# Side-chain swaps in a minibinder against ribonuclease P protein

The target was the ribonuclease P protein component from Hyphomicrobiales.

Target sequence: MERLLRRRDFLSAAKGRFVPQAGVLLQGRDRADDAPPRVGFTCTKKLGNAVARNRIRRRIKEAARLVMADVARPGFDYVLIGREASKTRAFEALKKDIISAVSKLHATPGVGDTRTKR

Starting binder: SREELYEELKRIFKELGLEKAFEKFLEAYENGEGDDAWLELVLKLFDVASSDEANSTIALLVDFLSAQ

Predicted starting complex, target first:
Amino acid sequence: MERLLRRRDFLSAAKGRFVPQAGVLLQGRDRADDAPPRVGFTCTKKLGNAVARNRIRRRIKEAARLVMADVARPGFDYVLIGREASKTRAFEALKKDIISAVSKLHATPGVGDTRTKR
Amino acid sequence: SREELYEELKRIFKELGLEKAFEKFLEAYENGEGDDAWLELVLKLFDVASSDEANSTIALLVDFLSAQ
Repeated sequence: MERLLRRRDFLSAAKGRFVPQAGVLLQGRDRADDAPPRVGFTCTKKLGNAVARNRIRRRIKEAARLVMADVARPGFDYVLIGREASKTRAFEALKKDIISAVSKLHATPGVGDTRTKR
Repeated sequence: SREELYEELKRIFKELGLEKAFEKFLEAYENGEGDDAWLELVLKLFDVASSDEANSTIALLVDFLSAQ
């Protein structure tokens, strides 16, 4: 799983669609290629000190490791963003949040196409 | 134009009570250190706006950042 590398890649990644869940915020972006999916993990400094944020990231990363292969699609970049509730969300609920968020991302009109609404 | 996008974004963020977070993000972005401020702004948007409104606002902000 590759991380985003440059400021220019930041703008490209920021153009995706966001899907909120209780324990994570998913951002997904169609790269319009056939390369393997890429998944990134992050949380804002407001969620706590470095130890707390590392714990949140590790929990989300591990949950994603267990479920992303079942729901991720080639040609997509995904970012899982920690939220306040990520601190206390049960691990099994985090897994369900990720599955639901990715499934919802891909079920929404316009995902995979530039315009499918209408 | 870029100026029109900026004024529209200012109006939106002021209405949502997020004008300070928006300006903080822009300042950090101009200094090449916008990652944390971006996440804060995005998360705050999803706290106060519907998913569709937040995504539309983010799309507009990205258009502004991409404009010359």

All structures and binding effects described here came from computation rather than measurement.

## Opposite the target's Phe10, Leu11 and Ala14

The first mutant was Trp38→Gln, in helix 3 of the binder, where the indole had rested against the target's Phe10 and Ala14. It was a poorer predicted binder than its parent, the starting design. Gln38 touched target Leu11 and hydrogen-bonded to its backbone, but left Phe10 and Ala14. A small polar group probably covered this hydrophobic patch less well.

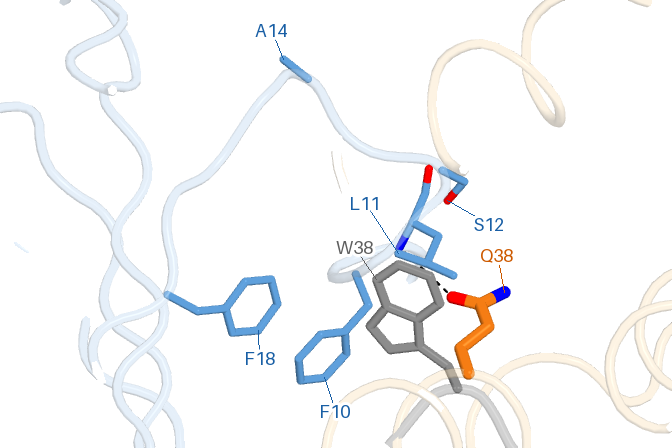
Trp38→Gln near target Phe10, Leu11 and Ala14, with the old side chain gray, the new one orange and target residues blue. Throughout, dashed lines are the polar contacts of just the one model drawn; a bond that most other predictions lack is treated as absent in the text.

Trp38→Tyr put a different ring in place of that indole, and the ranking hardly moved. Tyr38 also traded Phe10 and Ala14 for target Leu11, so its aromatic surface may have made up the loss in a way glutamine could not. The parent kept Trp38.

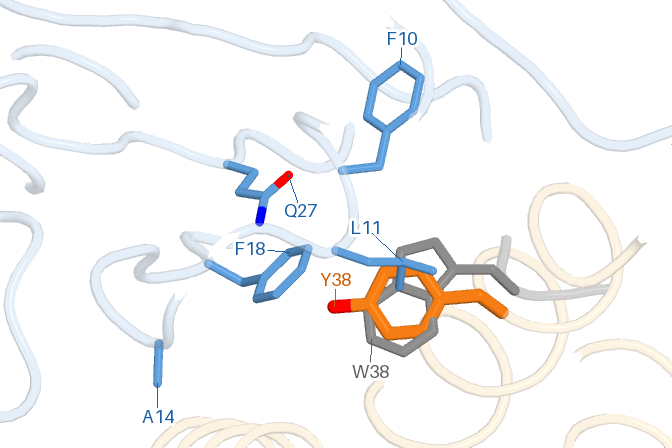
Trp38→Tyr beside target Phe10, Leu11 and Ala14.

Next came Tyr29→Arg + Glu30→Asn + Leu39→Ile. In helix 2, Tyr29 had lain against target Phe10 and Leu11, with a backbone hydrogen bond to Arg7, which Glu30 grazed. Leu39, in helix 3, had touched target Thr42 and Ile81. This mutant ranked level with the parent and was not kept. Arg29 and Asn30 found no lasting partners, and Ile39 shifted to target Thr44. The contacts did not explain why the losses cost so little.

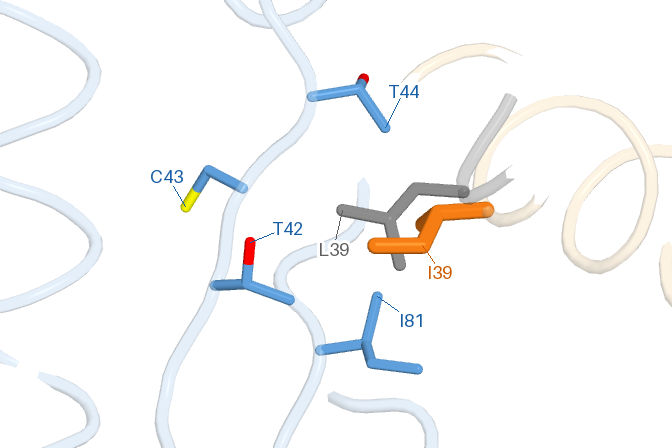
Leu39→Ile with target Thr42, Thr44 and Ile81.

Val62→Ile enlarged a helix 4 residue that had sat against target Ala14. The result was a far better predicted binder, which became the parent. Ile62 kept Ala14 and reached target Lys15, while the binder's Glu30 gained backbone hydrogen bonds with target Arg3 and Arg7. The extra methylene probably filled space against the target helix while preserving valine's branched shape.

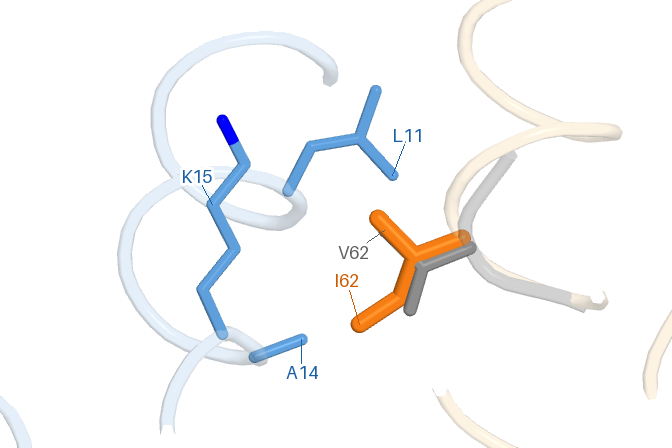
Val62→Ile facing target Leu11, Ala14 and Lys15.

Ser66→Ala removed a hydroxyl from a helix 4 residue that only brushed target Leu11. By the model, binding was about as likely as before. Ala66 was just as peripheral, suggesting that the hydroxyl had contributed little. The parent stayed as it was.

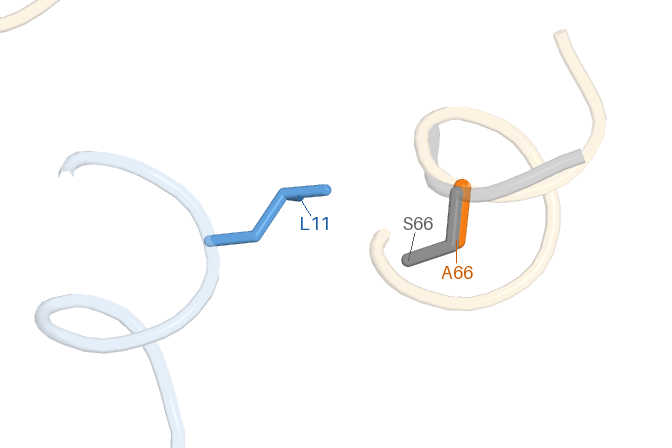
Ser66→Ala near target Leu11.

## Helix 3 of the binder and its neighbours

In Tyr29→Phe + Gly34→Pro + Leu43→Tyr, the parent's Tyr29 had contacted target Arg7 and Phe10, Gly34 had skimmed Phe10, and Leu43 had nestled against Leu25 and Ile81 on the target's strands. The mutant ranked lower. Phe29 added target Leu11, Pro34 met Phe10, and Tyr43 added a hydrogen bond to the backbone of target Gly82. However, the binder's Leu39 lost target Thr42 and its Phe46 lost Leu25. The larger ring at 43 may have displaced these neighbours, though it was not tested alone.

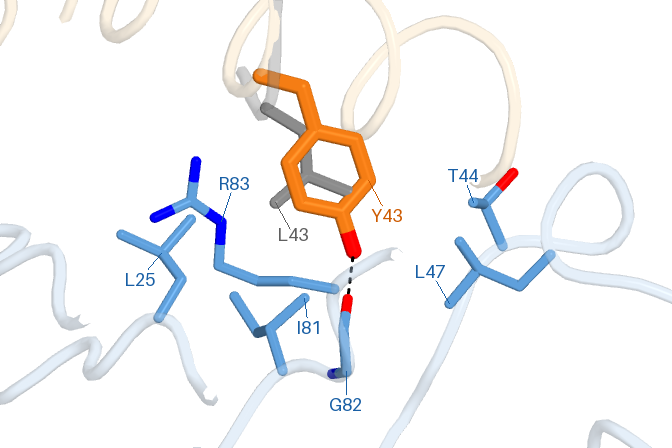
Leu43→Tyr among target Leu25, Ile81 and Gly82.

Asp35→Glu + Trp38→Tyr + Ser66→Ala followed. Asp35 had been at the fringe of target Phe10, Trp38 had covered Phe10 and Ala14, and Ser66 had been just within reach of Leu11. This combination was more likely to bind, by the model, and took over as the parent. The longer Glu35 lay against Phe10, while Ala66 stayed marginal. Tyr38 now touched target Phe10, Ala14 and Phe18 and hydrogen-bonded to the Ala14 backbone. Tyr38 and Ala66 had each been neutral alone, although Tyr38 was tried before Ile62 arrived. The gain could therefore have come from Glu35 or from the swaps acting together.

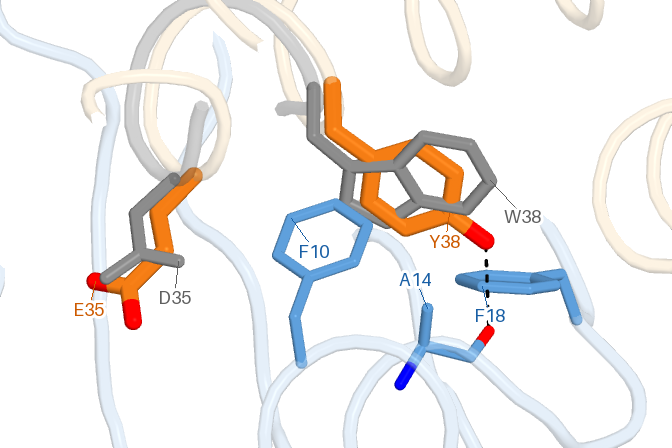
Trp38→Tyr and Asp35→Glu around target Phe10, Ala14 and Phe18.

Tyr29→His + Tyr38→Phe + Asn55→Val changed the ring next to target Arg7 and Phe10, and removed the hydroxyl from the ring bonded to Ala14. It also replaced Asn55 in helix 4, which had touched target Phe18 and hydrogen-bonded to its backbone. The mutant ranked far lower, and the model could not place it reliably. Neither phenylalanine nor valine has a side chain that can hydrogen-bond, so lost anchors to the target backbone were a plausible cause.

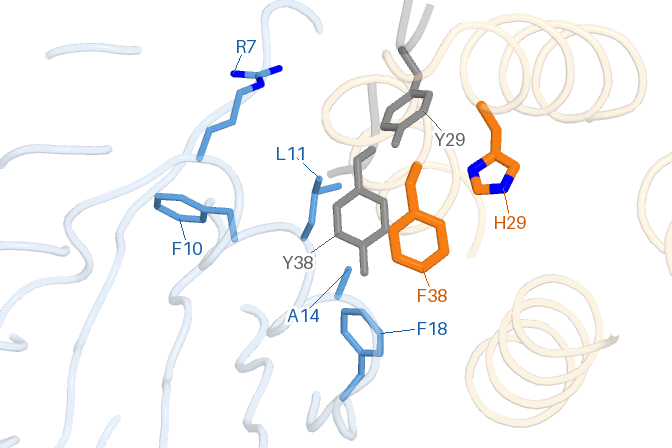
Tyr38→Phe and Tyr29→His with target Arg7, Phe10 and Ala14.

The next mutant was Phe46→Tyr + Asp47→Glu + Ser51→Asn. Phe46 had been lodged against target Phe18, Pro20 and Leu25, Asp47 had formed a salt bridge with Arg83, and Ser51 had grazed Pro20. It proved a poorer predicted binder. Tyr46 kept the same partners and Asn51 remained marginal, but Glu47 lost the salt bridge despite carrying the same charge. The binder's Asn55 also let go of target Phe18, and its Glu40 lost a salt bridge to Lys46. These polar pairings seemed to depend on precise geometry.

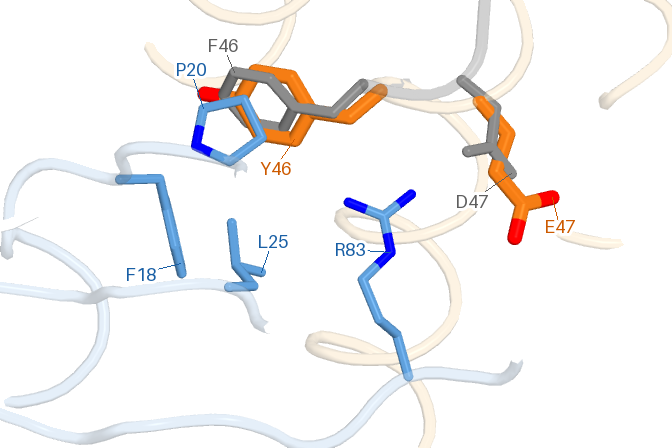
Phe46→Tyr and Asp47→Glu near target Phe18, Pro20, Leu25 and Arg83.

## Across from the target's strands

Val42→Trp put the largest side chain where a small one in helix 3 had touched target Phe18. By the model, this mutant was far less likely to bind, and no dependable complex emerged. Most likely the indole did not fit between the binder helix and the target surface.

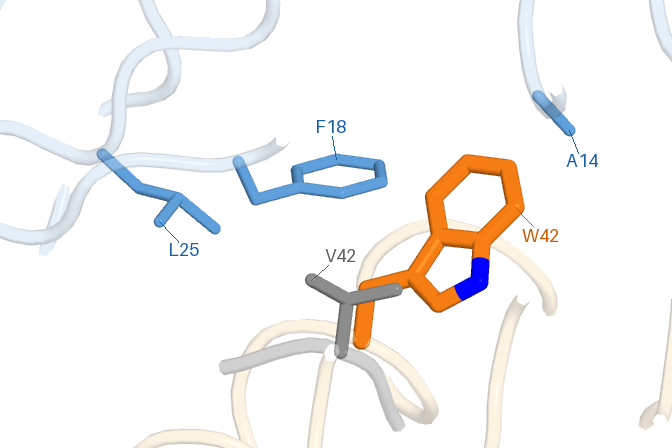
Val42→Trp beside target Ala14, Phe18 and Leu25.

Glu30→Lys + Leu39→Tyr + Val42→Leu altered a salt bridge to target Arg7, a contact with Ile81 and the contact with Phe18, respectively. The ranking was essentially unchanged, and the parent was retained. Lys30 had no stable partner, Tyr39 touched target Thr42 as well as Ile81, and Leu42 stayed on Phe18. Position 42 apparently had room for modest growth, and the added coverage at 39 may have offset the lost charge pair.

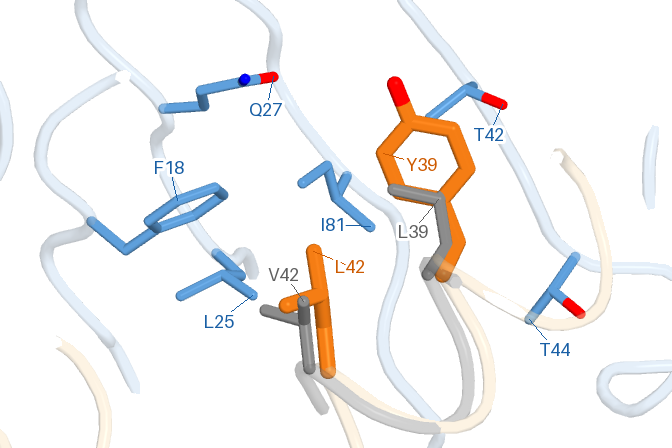
Leu39→Tyr and Val42→Leu with target Phe18, Thr42 and Ile81.

Then came Leu43→Glu + Asn55→Ser + Ala66→Leu. Leu43 had covered target Leu25 and Ile81, Asn55 had bonded to the Phe18 backbone, and Ala66 had brushed Leu11. A far poorer predicted binder resulted, with no trustworthy binding position. Burying a carboxylate against hydrophobic residues is costly, and serine may have been too short to replace asparagine, but these effects could not be separated.

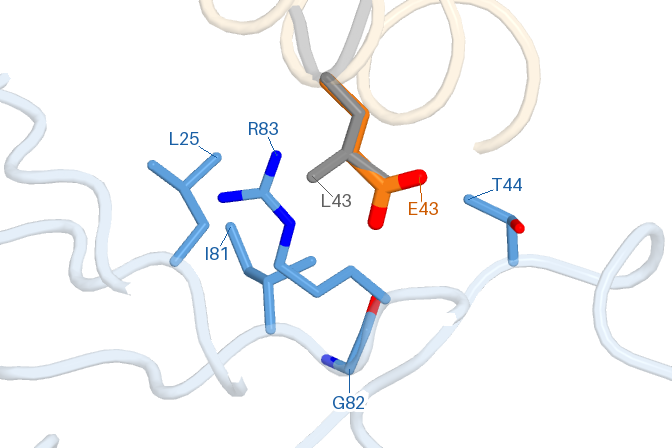
Leu43→Glu, laid onto the parent's pose, near target Leu25 and Ile81.

Gly34→Asp + Leu43→Phe + Ser51→Lys again replaced the leucine on target Leu25 and Ile81, along with residues that had skimmed Phe10 and Pro20. It ranked far below the parent. Asp34 touched target Phe10 and Phe43 added Arg83, but Lys51 sat near the like charge of target Arg17. The binder's Phe46 lost target Leu25, as it had with Tyr43. Both charge repulsion and crowding by a ring at 43 were possible causes.

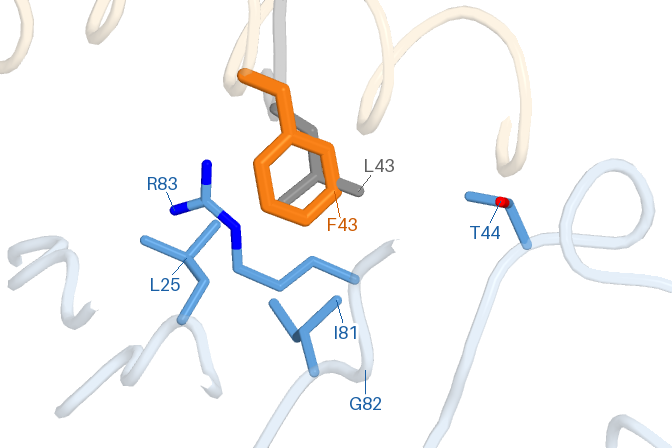
Leu43→Phe with target Leu25, Ile81 and Arg83.

In Lys24→Leu + Val42→Phe + Leu65→Glu, Lys24 in helix 2 had had no consistent target partner, Val42 had met target Phe18, and Leu65 in helix 4 had leaned on Leu11. The model rated binding far less likely and gave no convincing arrangement. Phe42 may have been too bulky, as suspected for tryptophan, and Glu65 replaced a hydrophobic contact with a charge.

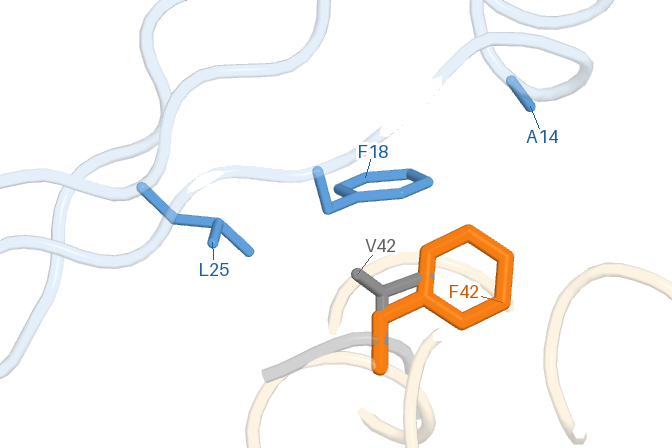
Val42→Phe opposite target Ala14, Phe18 and Leu25.

## Around the rim of the interface

Glu40→Asp + Asn55→Lys + Ile62→Leu involved the salt bridge to target Lys46, the hydrogen bond to the Phe18 backbone, and the isoleucine that in this parent touched Leu11, Ala14 and Lys15. The mutant was a far poorer predicted binder. Asp40 preserved the salt bridge, but Lys55 lost Phe18 and approached the positive target Arg17, and Leu62 lost Leu11. The change at 55 looked the most damaging, although the altered branching at 62 may also have mattered.

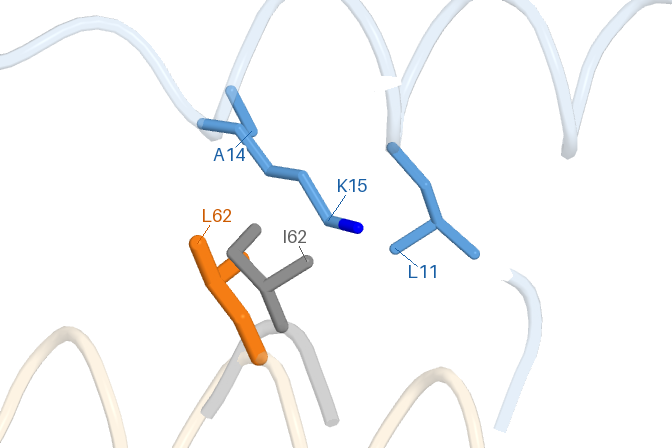
Ile62→Leu facing target Leu11, Ala14 and Lys15.

Tyr29→Trp enlarged the ring lying against target Arg7 and Phe10. This one ranked lower than the parent. Trp29 added target Leu11, and new contacts appeared elsewhere, including a salt bridge from binder Asp52 to target Arg17. However, the binder's Phe25 lost Phe10, its Glu30 lost the Arg7 salt bridge, and its Tyr38 lost the hydrogen bond to Ala14. The indole probably gained surface by disturbing its neighbours.

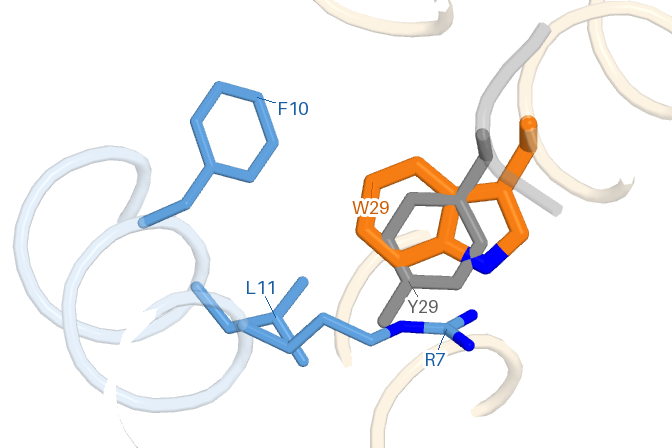
Tyr29→Trp with target Arg7, Phe10 and Leu11.

Gly34→Pro + Asp36→Glu + Glu40→Gln changed the early part of helix 3. Gly34 had grazed target Phe10, Asp36 had touched Thr44 and Lys45 and hydrogen-bonded to the Lys45 backbone, and Glu40 had paired with Lys46. The mutant ranked higher and was carried forward. Pro34 rested on Phe10, Glu36 kept the aspartate's contacts, and Gln40 exchanged the salt bridge for close contact with Thr44 and Lys46. The binder's Leu39 also gained target Thr42 and Thr44, and its Ser51 gained Pro20. Proline may have steadied the start of the helix, but it had also appeared in a lower-ranked mutant, and no swap here was isolated.

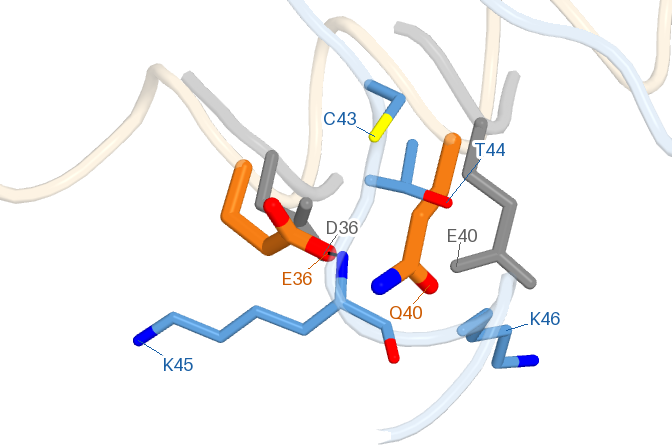
Asp36→Glu and Glu40→Gln beside target Thr44, Lys45 and Lys46.

## What this target wants from a binder

That last mutant was the best overall and a far better predicted binder than the starting design. It carried Gly34→Pro + Asp35→Glu + Asp36→Glu + Trp38→Tyr + Glu40→Gln + Val62→Ile + Ser66→Ala.

Final binder: SREELYEELKRIFKELGLEKAFEKFLEAYENGEPEEAYLQLVLKLFDVASSDEANSTIALLIDFLAAQ

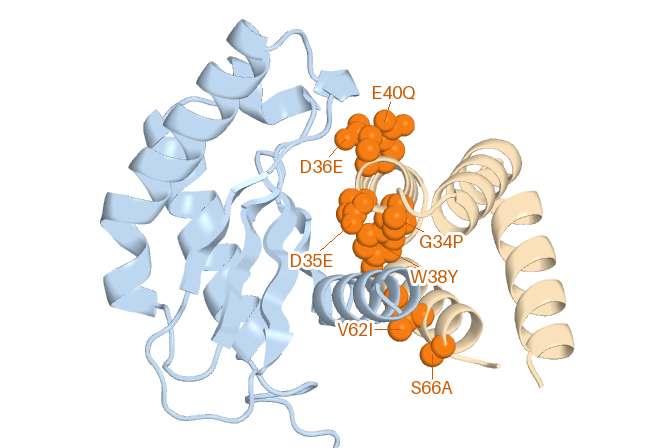
The final complex, with the target pale blue, the binder pale orange and side chains that differ from the start as orange spheres.

The predictions favored close-fitting hydrophobic coverage of the target's first helix and adjoining strands. The clearest gain was isoleucine at binder position 62, against target Ala14 and Lys15. An aromatic ring at 38 suited target Phe10 and Ala14. The best design also kept Leu65 on target Leu11, valine at 42 on Phe18 (leucine was tolerated), Leu43 on Leu25 and Ile81, and Phe46 on Phe18, Pro20 and Leu25. Position 39 accepted varied hydrophobic side chains.

Around that core, the predictions favored Asn55 bonded to the target's Phe18 backbone, Asp47 paired with Arg83, and an acidic residue at 36 beside Lys45. Pro34, Glu35 and Gln40 helped only as far as combinations could show, and the salt bridge to target Lys46 was dispensable.

They disfavored tryptophan at 29 or 42 and glutamine at 38. On the weaker evidence of combined swaps, they also argued against rings at 43, phenylalanine at 42, acids at 43 or 65, any tested replacement of Asn55, and lysine near target Arg17.